# Shaping a minibinder against a FeoA-like domain

The binder covers an exposed strand of the target, the nonpolar patches on either side of it and the start of a neighboring helix, with charged residues around the rim. The target is a ferrous iron transporter FeoA-like domain-containing protein from the Terrabacteria group, and the binder has 72 residues, forming three helices and a short strand.

Target sequence: MIINDEGGIHMTLDQAKRGQRLYIASITGDTVRAQAIRFGIFEGSEIHCAEKLPAGPIVISKGKQEIAIGRRLAENIEVQPA

Starting binder: MSLIERFREIARARWPELSPDGQRLVESFLEAFSGSGSPDVSIFSFNRTPAAKEEFLRLLRDFREAVERANQ

All structures and binding effects described here are computed predictions, and none has been measured. Each round makes substitutions in the working design, meaning the best binder so far.

## The strand and its flanking helices

Is V41E+I43L+R64Q deleterious to binding? Binder Val41 grazes the target, Ile43 rests on target Phe39, Ile67, Ile69 and Leu73, and binder Arg64 forms a salt bridge with target Glu51.

Yes, it is predicted to be severely deleterious. The variant has no reliable placement, so contacts cannot explain the result, and the starting design stays.

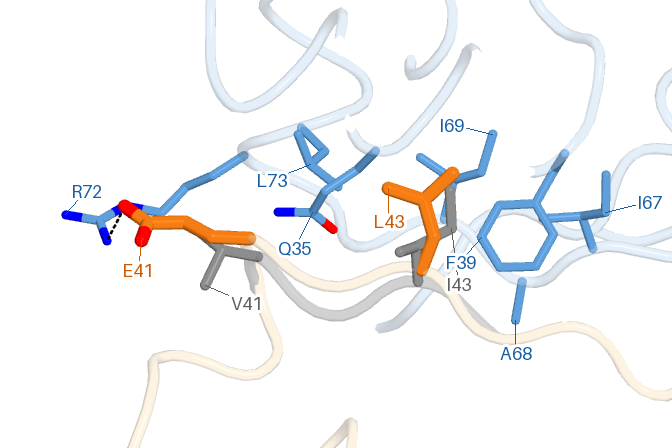
I43L and V41E, with old side chains in gray, new ones in orange and target residues, including Phe39, Ile67 and Leu73, in blue. Each close-up shows one of several predicted models, with close polar atoms joined by dashes; some don't hold up in repeat predictions, and the text doesn't count them.

Say we put L3I+F46M into the binder, where Leu3 touches target Leu53 and Phe46 covers target Val59, Glu66 and Ala68. Gain, loss, or no real change?

A large predicted gain, and this becomes the working design. Ile3 only brushes the target, while Met46 gives up target Ala68 but keeps the other packing and a backbone hydrogen bond to Glu66. Flexible methionine may fit beside the strand better than a rigid ring, though either substitution could be responsible.

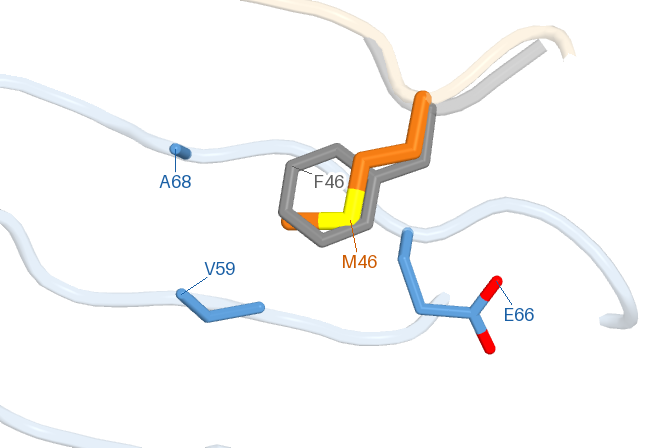
F46M beside target Val59, Glu66 and Ala68.

How does D40S+R64D bind compared with the working design? Binder Asp40 makes backbone hydrogen bonds to target Arg71, Arg72 and Leu73, and binder Arg64 pairs with target Glu51.

It is predicted to bind far more weakly. No dependable pose emerges, but an aspartate facing target Glu51 would plausibly turn attraction into repulsion.

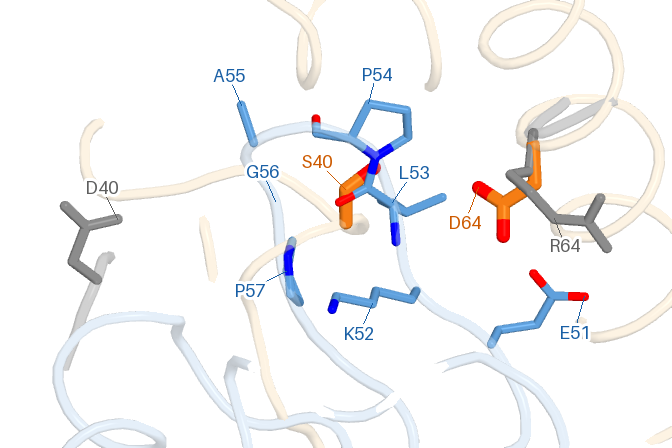
The R64D and D40S variant laid onto the earlier pose, near target Glu51, Lys52 and Leu53.

Does L57H+L60F harm binding? Binder Leu57 lies against target Glu66, and binder Leu60 against target Leu53.

Yes, the computed harm is large. His57 hydrogen-bonds to target Glu66 and Phe60 spreads across target Glu51, Lys52, Leu53 and Val59, but binder Lys53 loses its salt bridge to Glu66. Histidine may be displacing a more valuable charged partner.

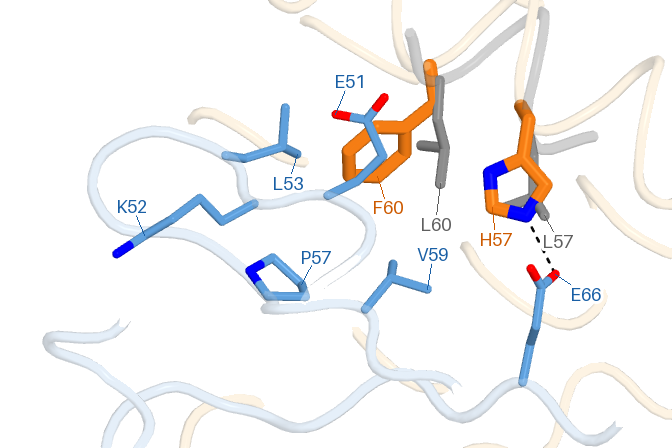
L60F and L57H with target Glu51, Leu53, Val59 and Glu66.

## The backbone pairing and its surroundings

Suppose we introduce F33L+P39T+M46N: gain, loss, or little change? Binder Phe33 covers target Pro57, Ala68 and Ile69, Pro39 skims target Gly70, and Met46 meets target Val59 and Glu66.

A heavy loss is predicted. The binder shifts, Leu33 reaches only target Pro57, Thr39 stays peripheral, and Asn46 has no lasting contact. Shrinking one nonpolar side chain and making another polar probably removes support around the strand.

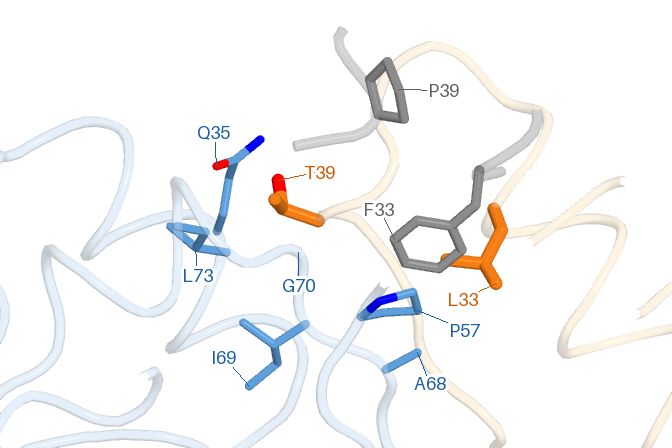
F33L and P39T near target Pro57, Ala68, Gly70 and Leu73.

How does D40E+F44E compare with the working design? Binder Asp40 sits at the start of the target helix, and Phe44 both packs against target Ala68 and bonds to its backbone.

Modelled binding is much weaker. Glu40 loses the backbone bond to target Arg71, while Glu44 keeps its backbone bond but loses the packing. Charge may be a poor replacement for a ring beside target Ala68, although the longer side chain at 40 could also contribute.

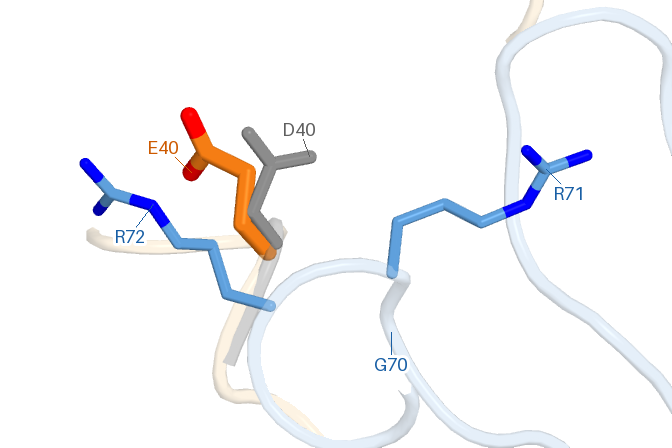
D40E beside target Gly70, Arg71 and Arg72.

Is D40S+K53R deleterious? Binder Asp40 leans on target Arg72, and binder Lys53 salt-bridges target Glu66 while hydrogen-bonding to the backbone of target Lys64.

Yes, it is predicted to be deleterious. Ser40 bonds to the backbone of target Gly70 instead of the helix, and Arg53 retains only the salt bridge. Keeping the positive charge apparently does not preserve lysine's fit.

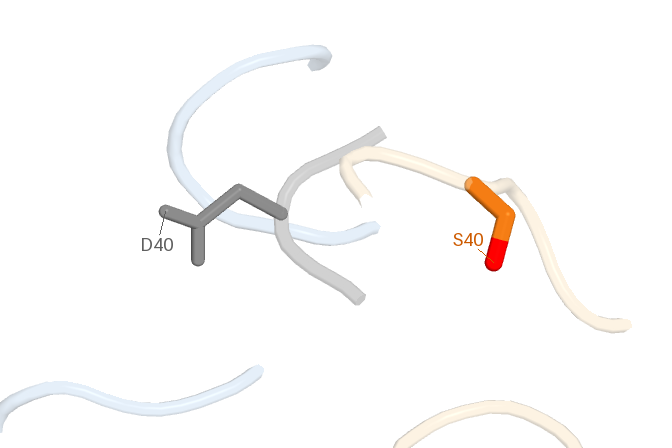
D40S, with the earlier binder laid onto the new pose.

Say we build D40F+F44Y, changing the binder residues that bond to the target's helix start and its Ala68. Does binding rise, fall, or hold?

It falls sharply in the prediction. With no trustworthy pose, there are no new contacts to show whether the ring at 40 or the hydroxyl at 44 is responsible.

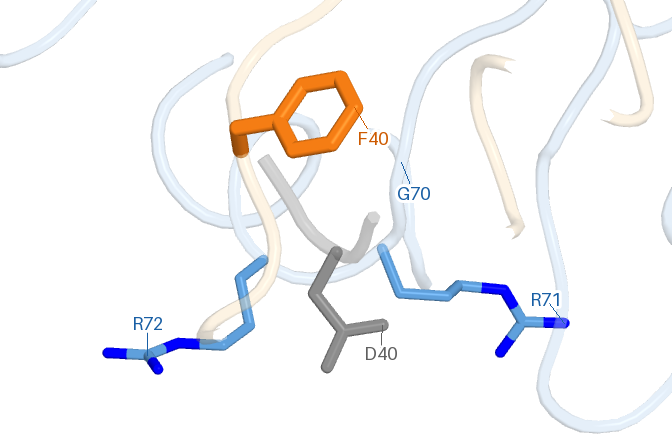
D40F laid onto the earlier pose, beside target Gly70, Arg71 and Arg72.

How does P39Q+V41L+I43V bind relative to the working design? Binder Pro39 and Val41 touch the target lightly, while Ile43 sits in the nonpolar patch around target Phe39.

It is expected to bind about equally well and is not kept. Gln39 makes no steady contact, Leu41 grazes target Leu73, and Val43 retains only target Phe39. The lost packing either matters little here or is offset by the other changes.

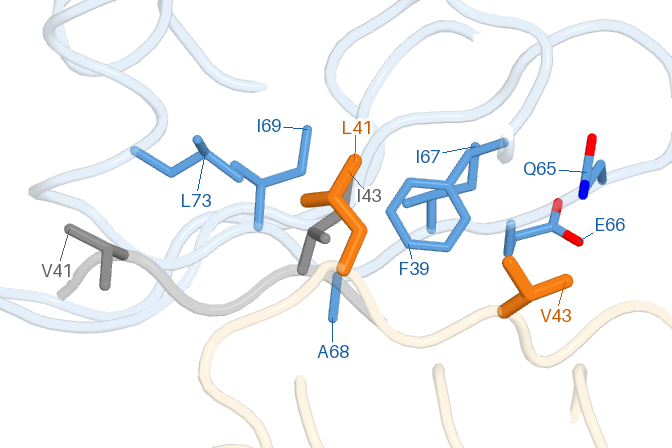
I43V and V41L near target Phe39, Ile67 and Leu73, with the earlier binder laid onto the new pose.

Is I10F+S42V+S45R harmful? Binder Ile10 has no stable target contact, Ser42 bonds backbone to backbone with target Gly70, and Ser45 touches target Phe39.

No, it is predicted to be advantageous, and all three substitutions carry forward. Phe10 still has no steady partner, Val42 keeps the backbone bond, and Arg45 lies against target Phe39 and Ile67. Binder Ile43 trades target Ile67 and Ile69 for Gln35. Arginine's long hydrocarbon stem may cover this patch better than serine, though its effect is not isolated.

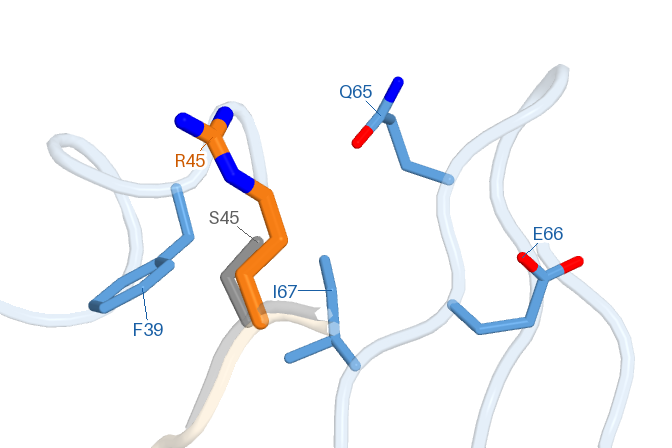
S45R with target Phe39, Gln65, Glu66 and Ile67.

## The binder's helical face

Say we make I4M+K53Y, where binder Ile4 touches target Pro57 and binder Lys53 engages target Lys64 and Glu66. Gain, loss, or no real change?

A predicted loss. Met4 keeps its predecessor's contact, and Tyr53 rests on target Glu66 without the salt bridge or the hydrogen bond to Lys64. Those missing polar interactions are the likely cost.

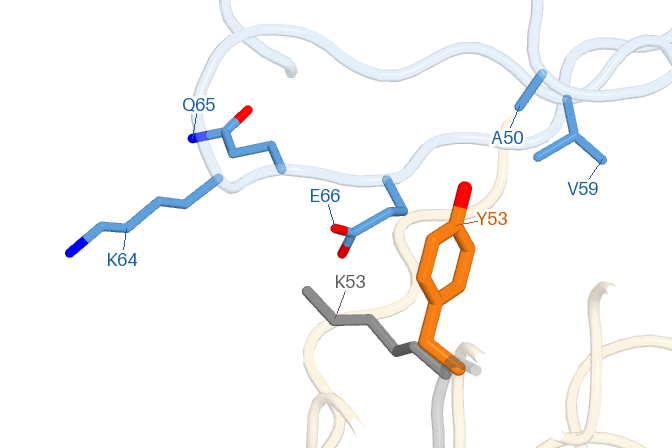
K53Y near target Val59, Lys64 and Glu66.

How does I3M+F33K fare against the working design? Binder Ile3 now rests on target Pro54, and Phe33 on target Pro57 and Ala68.

Its computed binding is far weaker. Met3 holds target Pro54, but Lys33 loses target Ala68, and binder Asp40 lets go of target Arg72 and Leu73. A charge on this nonpolar surface may unsettle the nearby loop.

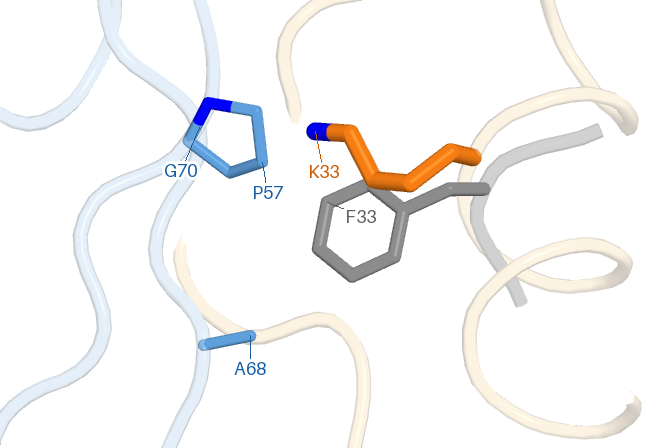
F33K beside target Pro57, Ala68 and Gly70.

Is I43V+E68Q deleterious? Binder Ile43 contacts target Gln35, Phe39 and Leu73, and binder Glu68 forms a salt bridge with target Arg18.

Yes, strongly so in the prediction. Val43 keeps only target Phe39, and Gln68 has no lasting partner. Since I43V is tolerated in an earlier combination, the cost may come from the broken salt bridge or from valine's different neighbors here.

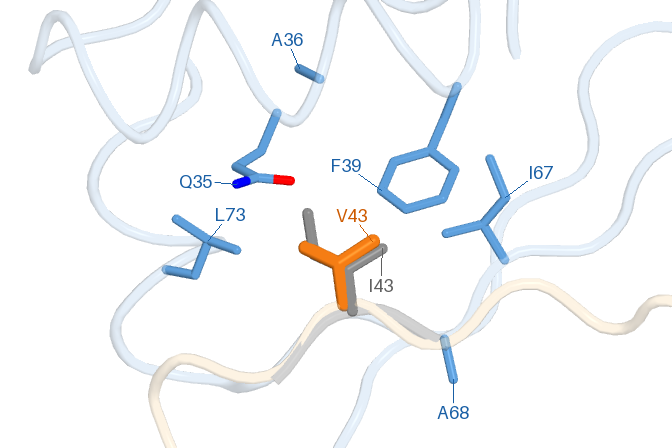
I43V with target Gln35, Phe39 and Leu73.

Suppose the binder carries I3F+R64E: gain, loss, or neither? Its Ile3 touches target Pro54, and its Arg64 pairs with target Glu51 while lying close to target Arg18.

A large modelled loss. Phe3 spreads over target Leu53 and Ala55 through Pro57, and binder Ile4 loses its contact there. Glu64 touches target Pro54 but sits near the like charge of Glu51, suggesting that repulsion contributes.

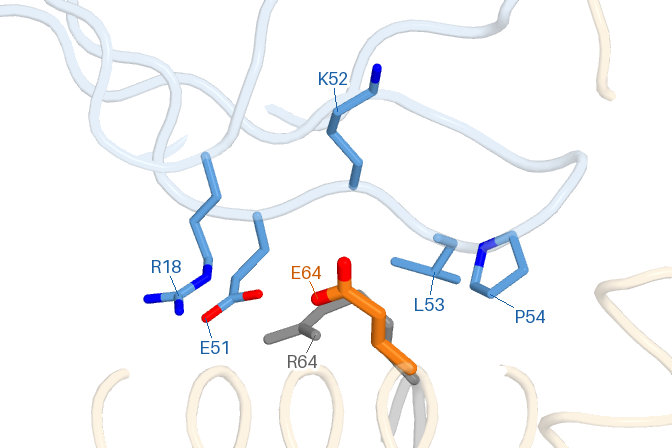
R64E near target Arg18, Glu51 and Pro54.

How does F33M+L60Y compare with the working design? Binder Phe33 covers target Pro57 and Ala68, while Leu60 meets target Glu51 and Leu53.

Predicted binding is about the same, so the working design stays. The pose shifts and Met33 loses steady contact, while Tyr60 packs against target Leu53, Gly56 and Pro57 and hydrogen-bonds to the backbone of Ala55. The new ring may compensate for the one removed.

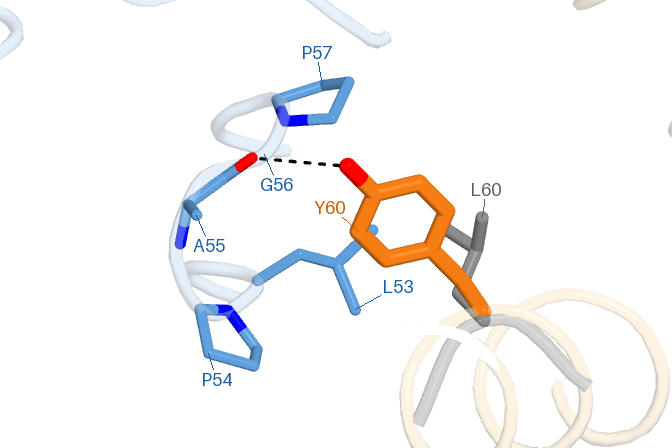
L60Y near target Leu53, Ala55 and Pro57, with the earlier binder laid onto the new pose.

## The loops at either end of the strand

Does D40M+R45H impair binding? Binder Asp40 bonds to the backbone of target Arg72 and Leu73, and Arg45 lies on target Phe39 and Ile67.

Yes, binding is predicted to suffer. Met40 only skims the target, His45 has no steady contact, and binder Val42 loses its bond to target Gly70. Both ends of the strand seem to loosen.

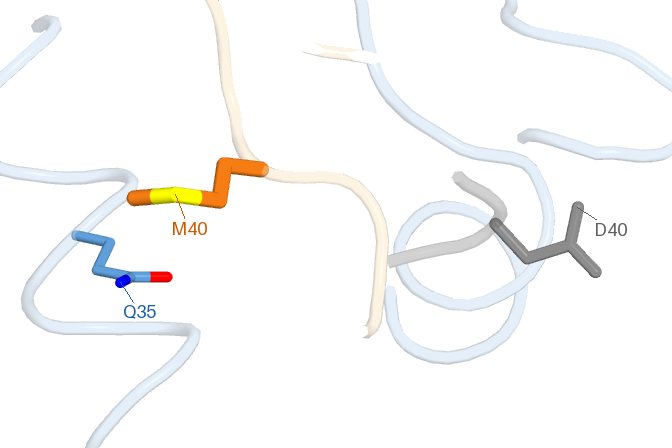
D40M near target Gln35, with the earlier binder laid onto the new pose.

Say we introduce D40Y+M46L, where binder Asp40 holds the target helix and Met46 covers target Val59 and Glu66. Gain, loss, or no real change?

A computed loss. Tyr40 touches target Arg72 without the backbone bonds, and Leu46 keeps target Glu66 but misses Val59. The ring may distort the loop, and branched leucine may lack methionine's reach.

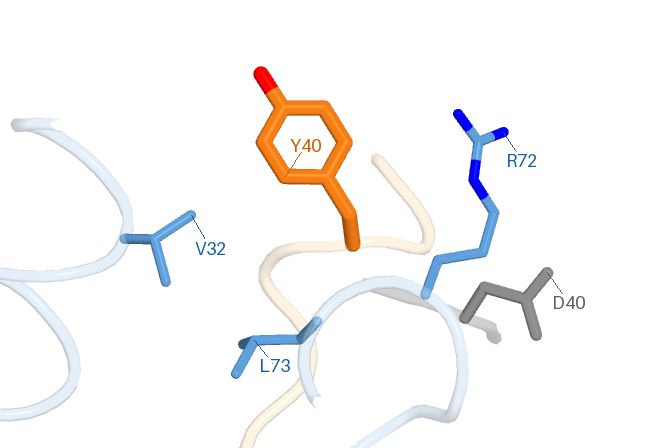
D40Y near target Val32, Arg72 and Leu73, with the earlier binder laid onto the new pose.

How does D40W+K53Y+L60H bind by comparison? Binder Asp40 engages target Arg72 and Leu73, binder Lys53 holds target Lys64 and Glu66, and binder Leu60 meets target Glu51 and Leu53.

It is predicted to bind much more weakly. No convincing placement is found, so the cause is unresolved, though disturbing several anchors together could explain it.

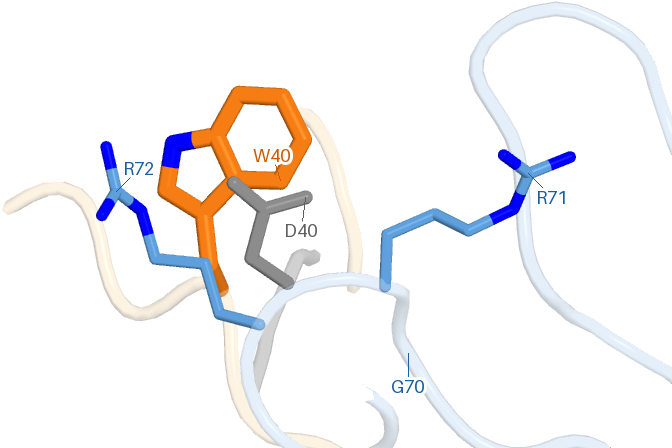
D40W beside target Gly70, Arg71 and Arg72.

Is V41L+T49P deleterious? Binder Val41 now rests on target Leu73, and Thr49 has no steady target contact.

No, it is predicted to be advantageous, and both substitutions are kept. Leu41 reaches target Arg72 as well as Leu73, while Pro49, still without a partner, may stiffen its loop. V41L also appears in an earlier neutral combination, so any benefit from its longer reach may depend on context.

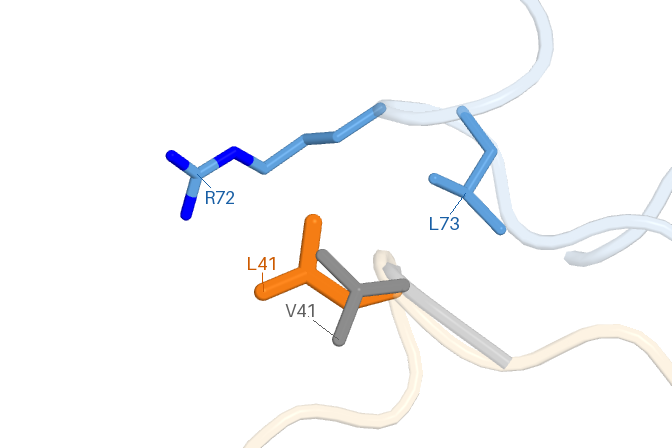
V41L against target Arg72 and Leu73.

## The whole interface

The best design overall carries L3I+I10F+V41L+S42V+S45R+F46M+T49P. It is predicted to bind far better than the starting binder, and its interface is modelled with confidence.

Final binder: MSIIERFREFARARWPELSPDGQRLVESFLEAFSGSGSPDLVIFRMNRPPAAKEEFLRLLRDFREAVERANQ

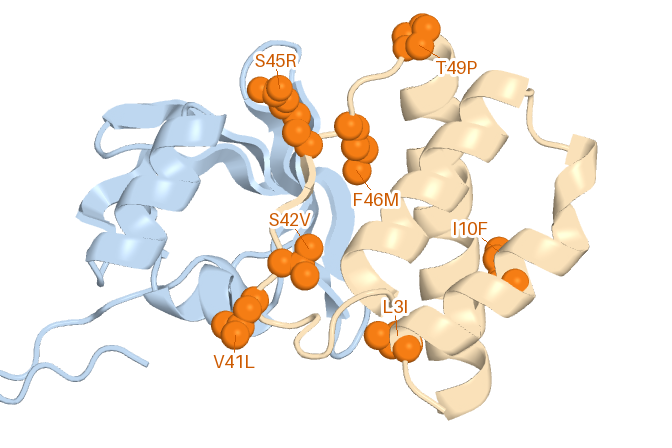
The final complex, with the target in pale blue, the binder in pale orange and side chains that differ from the start as orange spheres.

What does this target want from a binder? The predictions favor backbone pairing from binder positions 40, 42, 44 and 46 to target Arg72 and Leu73, Gly70, Ala68 and Glu66, respectively. Along that stretch they favor aspartate at 40, perhaps because a short acidic side chain suits a positively charged helix start. They also favor nonpolar cover from binder Leu41, Ile43, Phe44, Met46 and the stem of Arg45.

On the binder's helices, the predictions favor nonpolar residues at 3, 4, 29, 33 and 60, facing target Leu53, Pro54, Pro57 and Ala68. At the rim, they favor binder Lys53 and Arg64 opposite target Glu66 and Glu51.

The predictions argue against replacing binder Asp40 or Lys53, removing the positive charge at 64, placing charge at 33 or 44, and putting a short polar residue at 46. Because every round combines substitutions, these preferences for single positions remain inferences.